Scientist: How does a small helical binder cover a patch of greasy side chains that has polar and charged groups all around it? That is the problem at this site on RNA polymerase subunit sigma-70 from Bacteroidaceae.

The target sequence is: MENMLALSNQSISDAYTQYARSIFLYIYYKVEDEELTHDLVQDTFLRLISYRGKICFHTVKHLLFIIARNLVNDYLRRYYKAQEAASFLYENADSKVCETEPSLYAEELLACEQKAVAQLPAQRRKVYELTRFEENSASDIAVMLNLSQRTVENHLRMGREEVRKYIRQCI

The starting minibinder is: MSQKVRNIFSAFADAIQAGEDLRPMIRRFEREIEAAKRSDSPYSPEDLRILKSFLRLARRRVA

Structure prediction before any mutation:
Amino acid sequence: MENMLALSNQSISDAYTQYARSIFLYIYYKVEDEELTHDLVQDTFLRLISYRGKICFHTVKHLLFIIARNLVNDYLRRYYKAQEAASFLYENADSKVCETEPSLYAEELLACEQKAVAQLPAQRRKVYELTRFEENSASDIAVMLNLSQRTVENHLRMGREEVRKYIRQCI
Amino acid sequence: MSQKVRNIFSAFADAIQAGEDLRPMIRRFEREIEAAKRSDSPYSPEDLRILKSFLRLARRRVA
């Protein structure tokens, strides 16, 4: 009998700590919606639970990316179907669900993010870093940097967009 | 994420795997999210996002 990955509740929680950011970046690149991305990240890790006690030929990392890919593909299929009548003037958004192996390791995605952040303008980078790596709210950052909350929110929006564009080029 | 949220994650995962009624978990998430609105909340913004995601996911499973 082939041994399963250690998929106890503790093991799943450890996998979250290790891979949640990489899964976030993978999903965010495809859907470009932060709140939706967070929901899909959580759903990815909750679905990993279905593999507890089962024989699995994938590492936990690989399995997480497979689950995340399938959830994103399911969302994109429903999204395009839902806007079909409204999108007849757009390019053909009919995407066949592609069984594409995840092409990046978690480490490479994190490295791409770091490089993208380093290229942001100084104030935008500081705002991004305070949010992403120190988990400050926009209002806290506004006080810390003596900026309006609107200005901070604009820096975050632009910074996230620039980082996303950079990650797409790295892939 | 905080240890408290990790414990809640584990409890949610256990309830799903056991096929339990999730309505008690939904009520727990609602209470924790409401408590997080206090100025002395122990929850970070990330913790709050995770709790809100759990609530949405649990509601979909019950519906």

Colleague: Its first helix lies over the target's hydrophobic Phe45, Leu46 and Ile49, while its third faces Gln42 and the acidic Glu35, Asp39 and Asp43. All structures and outcomes here are computed, not measured, coming from modelled complexes and how their interfaces score.

Scientist: What does swapping binder Arg6 to Phe, in the first helix, do?

Colleague: It scores far above the start and becomes the baseline. Arginine's hydrogen bond to target Thr17 gives way to a ring lying against Asn9, Ile12 and Ser13, which probably buries more nonpolar surface.

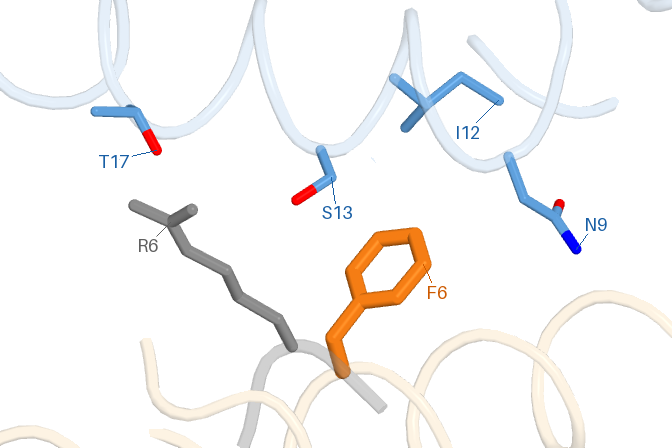
Arg6 to Phe, with the old side chain gray, the new one orange, and target Asn9, Ile12, Ser13 and Thr17 blue. The close-ups each come from a single predicted structure, whose polar contacts are dashed; some don't hold up in repeat predictions, and the text doesn't count them.

Scientist: And Phe9 to Met, one turn along?

Colleague: That is far inferior by the score. The ring spans target Phe45, Leu46 and Ile49, whereas methionine reaches only Ile49, apparently leaving the patch underfilled in this setting.

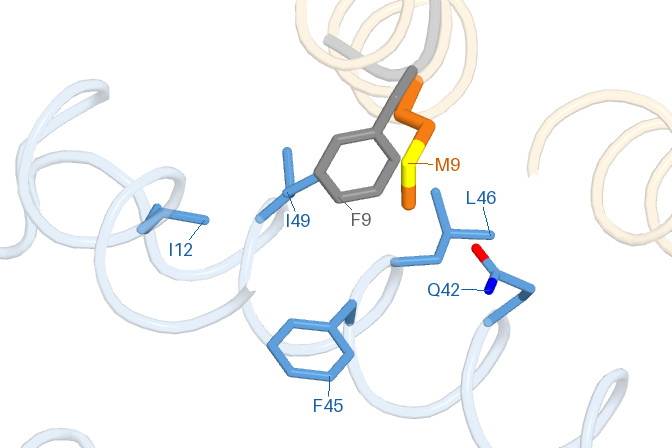
Phe9 to Met near target Phe45, Leu46 and Ile49.

Scientist: What about Phe6 to Leu, Ala13 to Leu and Arg56 to Ala together?

Colleague: The model makes binding much less likely, and cannot place the binder reliably. The step removes the ring at 6, enlarges a residue facing target Ile49, and deletes the charge that pairs with Glu35 and Asp39. Any of these could be responsible.

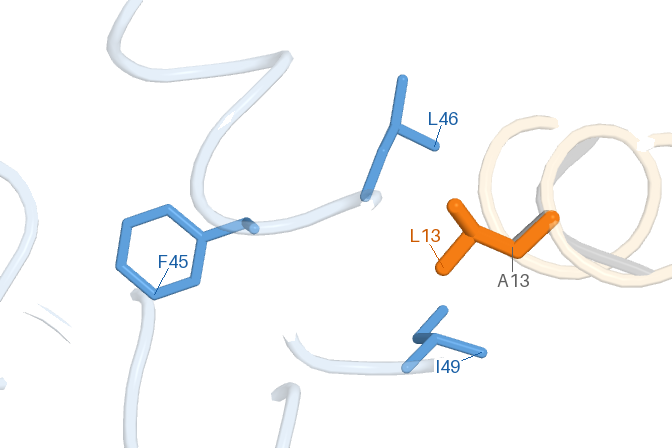
Ala13 to Leu, overlaid on the earlier design's pose, with target Phe45, Leu46 and Ile49.

Scientist: How does Asp14 to Ala fare?

Colleague: It scores below the baseline. Aspartate forms a salt bridge from the first helix to target Arg52, and alanine makes no lasting contact in its place.

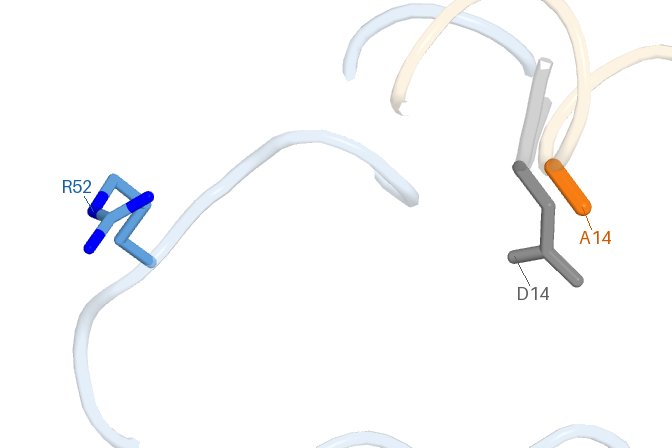
Asp14 to Ala beside target Arg52.

Scientist: And Asp14 to Trp?

Colleague: Also inferior by the score. Tryptophan loses the same bridge and finds no steady partner. Since small and large neutral residues both fall short, the charge probably matters.

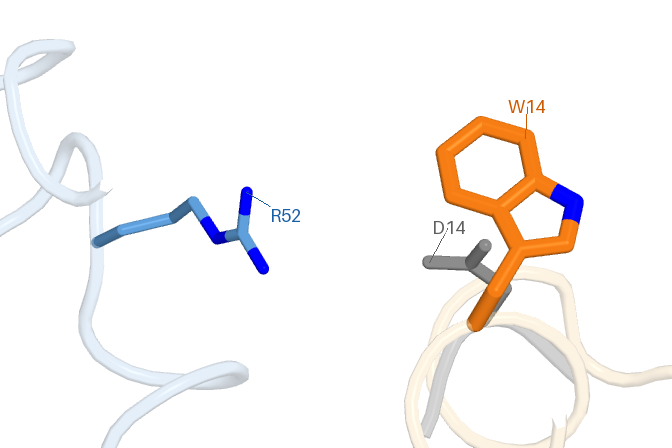
Asp14 to Trp beside target Arg52.

Scientist: What happens with binder Phe12 to Tyr?

Colleague: It is predicted to be strongly deleterious. Both rings rest against target Leu46, so the contacts don't explain it. Burying an unpaired hydroxyl is one possible cost.

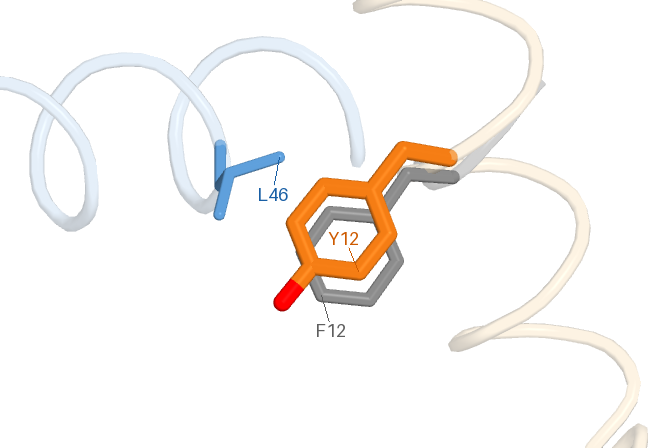
Phe12 to Tyr with target Leu46.

Scientist: Suppose Phe9 to Ala, Ala13 to Arg and Asp14 to Ala come in one step.

Colleague: That scores below the baseline. Ala9 only grazes the hydrophobic patch, and the bridge to target Arg52 goes. Arg13 reaches target Leu46 and hydrogen-bonds to Ser50, but also lies against the like-charged Arg47. Those new contacts seem not to repay the losses.

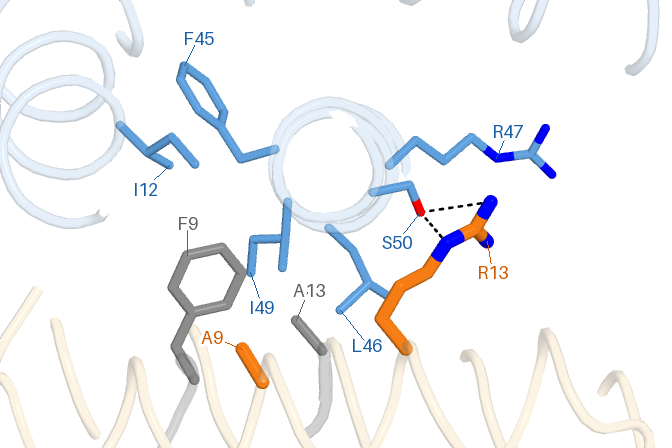
Ala13 to Arg and Phe9 to Ala with target Leu46, Arg47, Ile49 and Ser50.

Scientist: What of Phe6 to Tyr, with Ile50 to Phe and Arg61 to Tyr in the third helix?

Colleague: Far inferior by the score, with no dependable placement. In the baseline, Phe6 meets target Ile12, Ile50 touches Gln42, and Arg61 bridges to Asp43. A new hydroxyl, extra bulk or lost charge might each hurt.

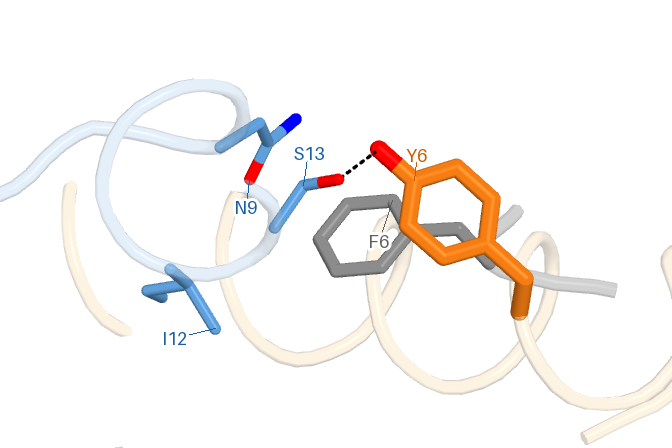
Phe6 to Tyr with target Asn9, Ile12 and Ser13.

Scientist: And Phe9 to Met paired with Ala13 to Ile?

Colleague: The pair is much less likely to bind, by the model, and the complex is uncertain. Methionine alone is already costly here, so the effect of a branched residue where alanine meets target Ile49 is unclear.

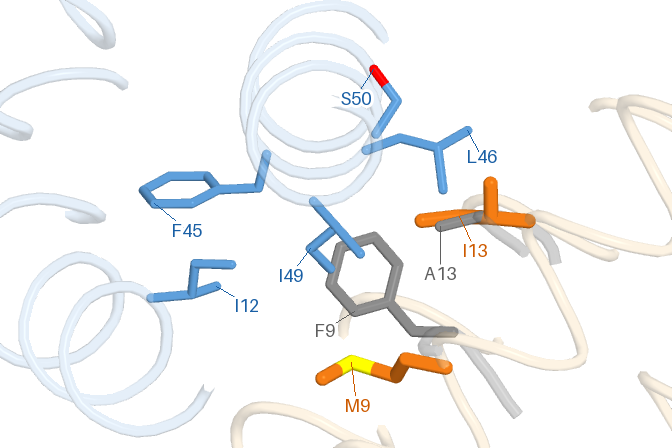
Phe9 to Met and Ala13 to Ile near target Phe45, Leu46 and Ile49.

Scientist: How about Phe9 to Met, Gln17 to Glu and Arg23 to Tyr?

Colleague: It scores far below the baseline, again without a trustworthy arrangement. Beforehand, Gln17 hydrogen-bonds to target Arg52, while Arg23, in the second helix, has no regular target partner. Losing the ring at 9 could be enough to explain it.

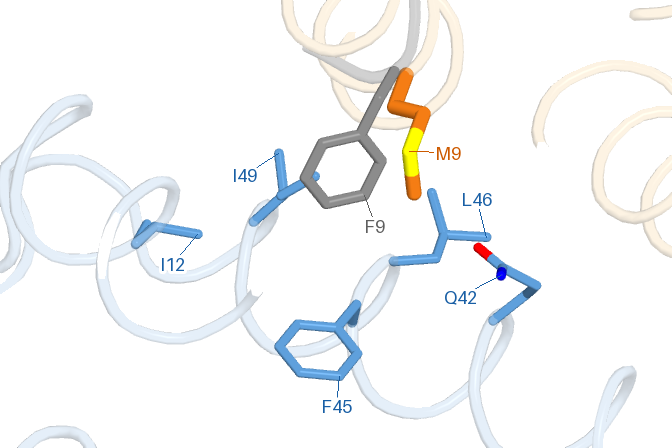
Phe9 to Met with target Ile12, Gln42, Phe45, Leu46 and Ile49.

Scientist: What comes of Phe9 to Leu, Phe12 to Leu and Glu46 to Gln?

Colleague: This step is predicted to be beneficial, and all three swaps join the baseline. The binder shifts, with Leu9 touching only target Ile49 and Leu12 keeping Leu46. In the third helix, Glu46 sits near the like-charged target Glu135, whereas Gln46 hydrogen-bonds to Thr17. Relieving that repulsion may help, but no swap is isolated.

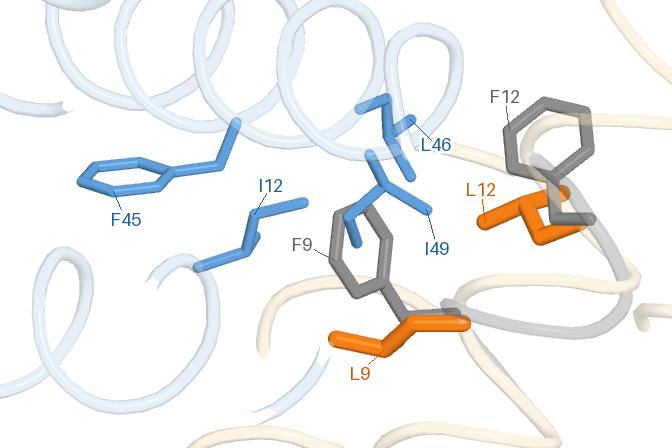
Phe9 to Leu and Phe12 to Leu with target Phe45, Leu46 and Ile49.

Scientist: From there, Leu9 to Met?

Colleague: Binding is less likely, by the model. The side chain trades target Ile49 for Leu46, and binder Phe6 loses Ile49 too, which may leave that residue poorly covered.

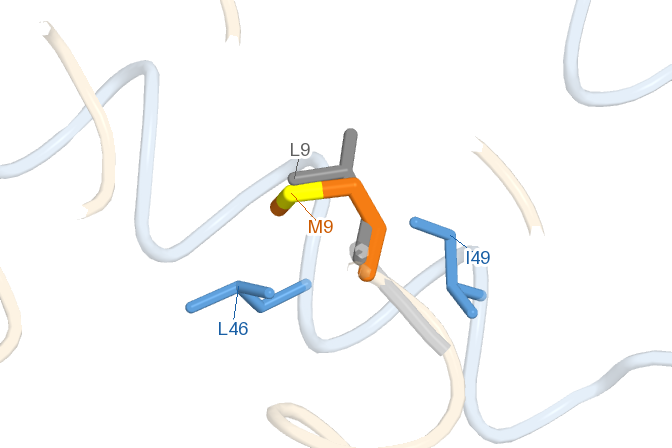
Leu9 to Met with target Leu46 and Ile49.

Scientist: And Met1 to Tyr, in the opening loop, with Phe6 to Leu?

Colleague: Far inferior by the score, and no reliable complex emerges. In the baseline, Met1 lies against target Ser13 and Tyr16, and Phe6 against Asn9, Ile12, Ile49 and Arg52. Shrinking that ring is a plausible cause, though tyrosine may contribute.

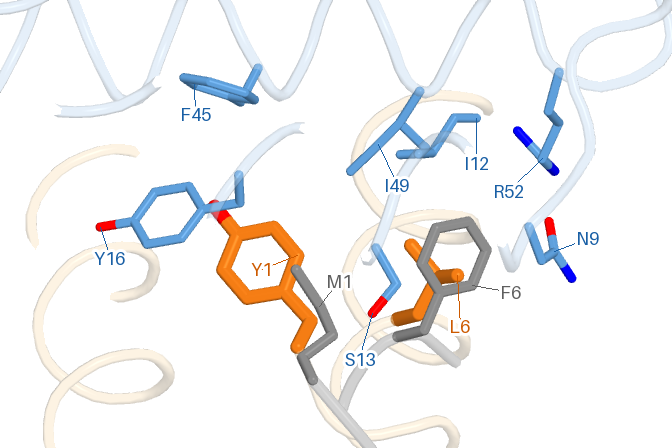
Met1 to Tyr and Phe6 to Leu with target Asn9, Ile12, Ser13 and Tyr16.

Scientist: What does Phe54 to Tyr do in the third helix?

Colleague: It is predicted to be neutral, so Phe54 stays. Tyrosine keeps target Gln42 and Leu46 and hydrogen-bonds to the Gln42 backbone, but loses Tyr16. Gains and losses seem to cancel.

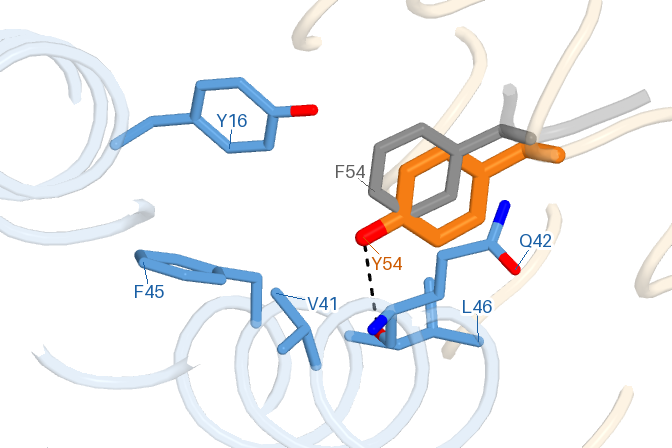
Phe54 to Tyr with target Tyr16, Gln42 and Leu46.

Scientist: And Ser10 to Val, Asp14 to Glu and Leu57 to Asn?

Colleague: They score about level with the baseline and are not kept. Val10 sits more fully against target Ile49 and Arg52, and Glu14 preserves the salt bridge. Asn57 gives up contact with target Asp39 but hydrogen-bonds to Gln42 and Asp43.

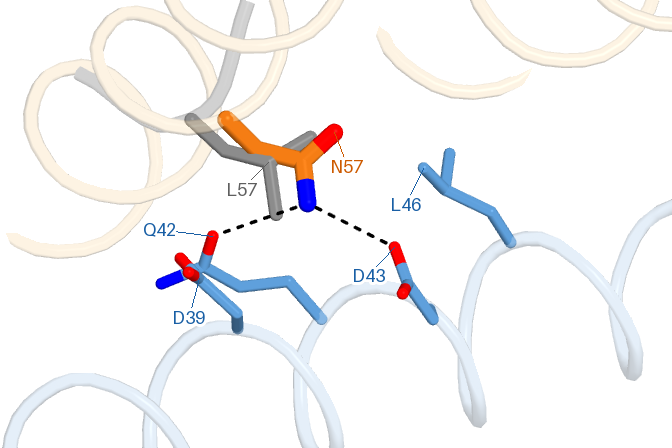
Leu57 to Asn with target Asp39, Gln42 and Asp43.

Scientist: What about Ser10 to Asn alone?

Colleague: That is predicted to be strongly deleterious. Serine just brushes target Ile49 and Arg52, and with asparagine the binder's position becomes uncertain. A larger polar group may fit badly beside isoleucine, but that is conjecture.

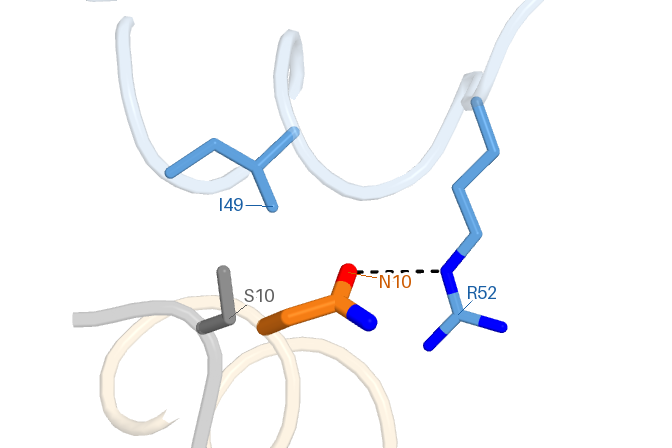
Ser10 to Asn near target Ile49 and Arg52.

Scientist: And binder Leu12 to Asp?

Colleague: It scores far below the baseline. The contact with target Leu46 disappears, presumably because a short, charged side chain prefers water to a hydrocarbon surface.

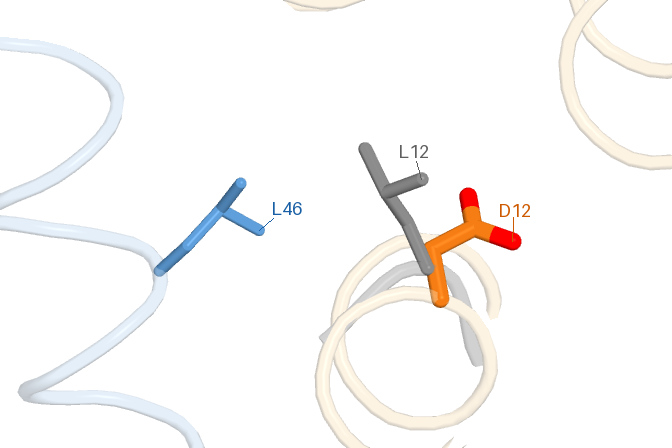
Leu12 to Asp with target Leu46.

Scientist: How does Leu9 to Met fare with Ser10 to Ile?

Colleague: The pair is superior by the score and becomes the baseline. The binder shifts, Met9 spreads from target Ile49 to Phe45 and Leu46 as well, and Ile10 rests against Asn9 and Ile49. Methionine alone scores below leucine, so isoleucine makes the difference here, perhaps by seating the helix where methionine can fill the patch.

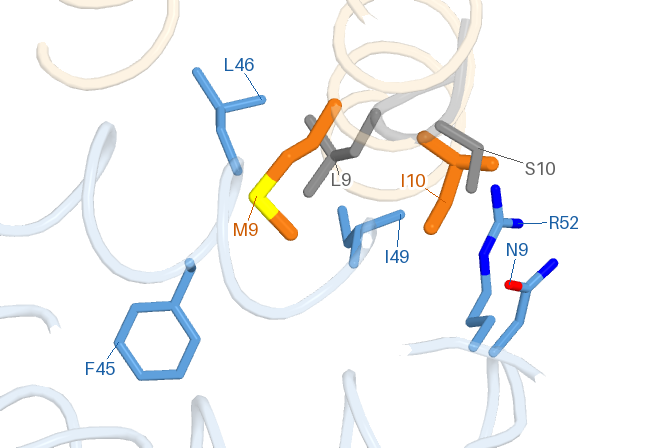
Leu9 to Met and Ser10 to Ile with target Asn9, Phe45, Leu46 and Ile49.

Scientist: Which design ranks highest overall?

Colleague: That one, with a confidently modelled interface that scores far above the start. It carries Arg6 to Phe, Phe9 to Met, Ser10 to Ile, Phe12 to Leu and Glu46 to Gln.

Its sequence is: MSQKVFNIMIALADAIQAGEDLRPMIRRFEREIEAAKRSDSPYSPQDLRILKSFLRLARRRVA

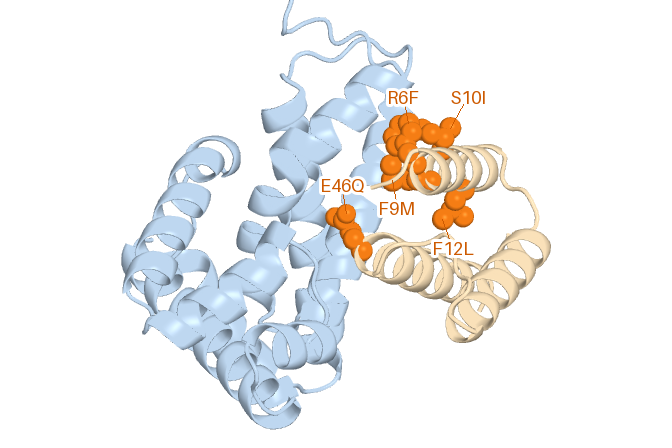
The final complex, with the target pale blue, the binder pale orange and side chains that differ from the start as orange spheres.

Scientist: So what does this target want from a binder?

Colleague: The predictions favor a nonpolar face on the first helix: phenylalanine at 6 against target Ile12, leucine or phenylalanine at 12 against Leu46, and a matched pair at 9 and 10 covering Phe45, Leu46 and Ile49. Methionine at 9 is favored beside Ile10, but not beside Ser10.

Around that core, they favor an acid at 14 for target Arg52. The best design also has a neutral residue at 46, keeps Ala13 small, and pairs Arg56 and Arg60 with the target's acids, though none of these is tested alone. The swaps they argue against are tyrosine or aspartate at 12, asparagine at 10, and losing the charge at 14.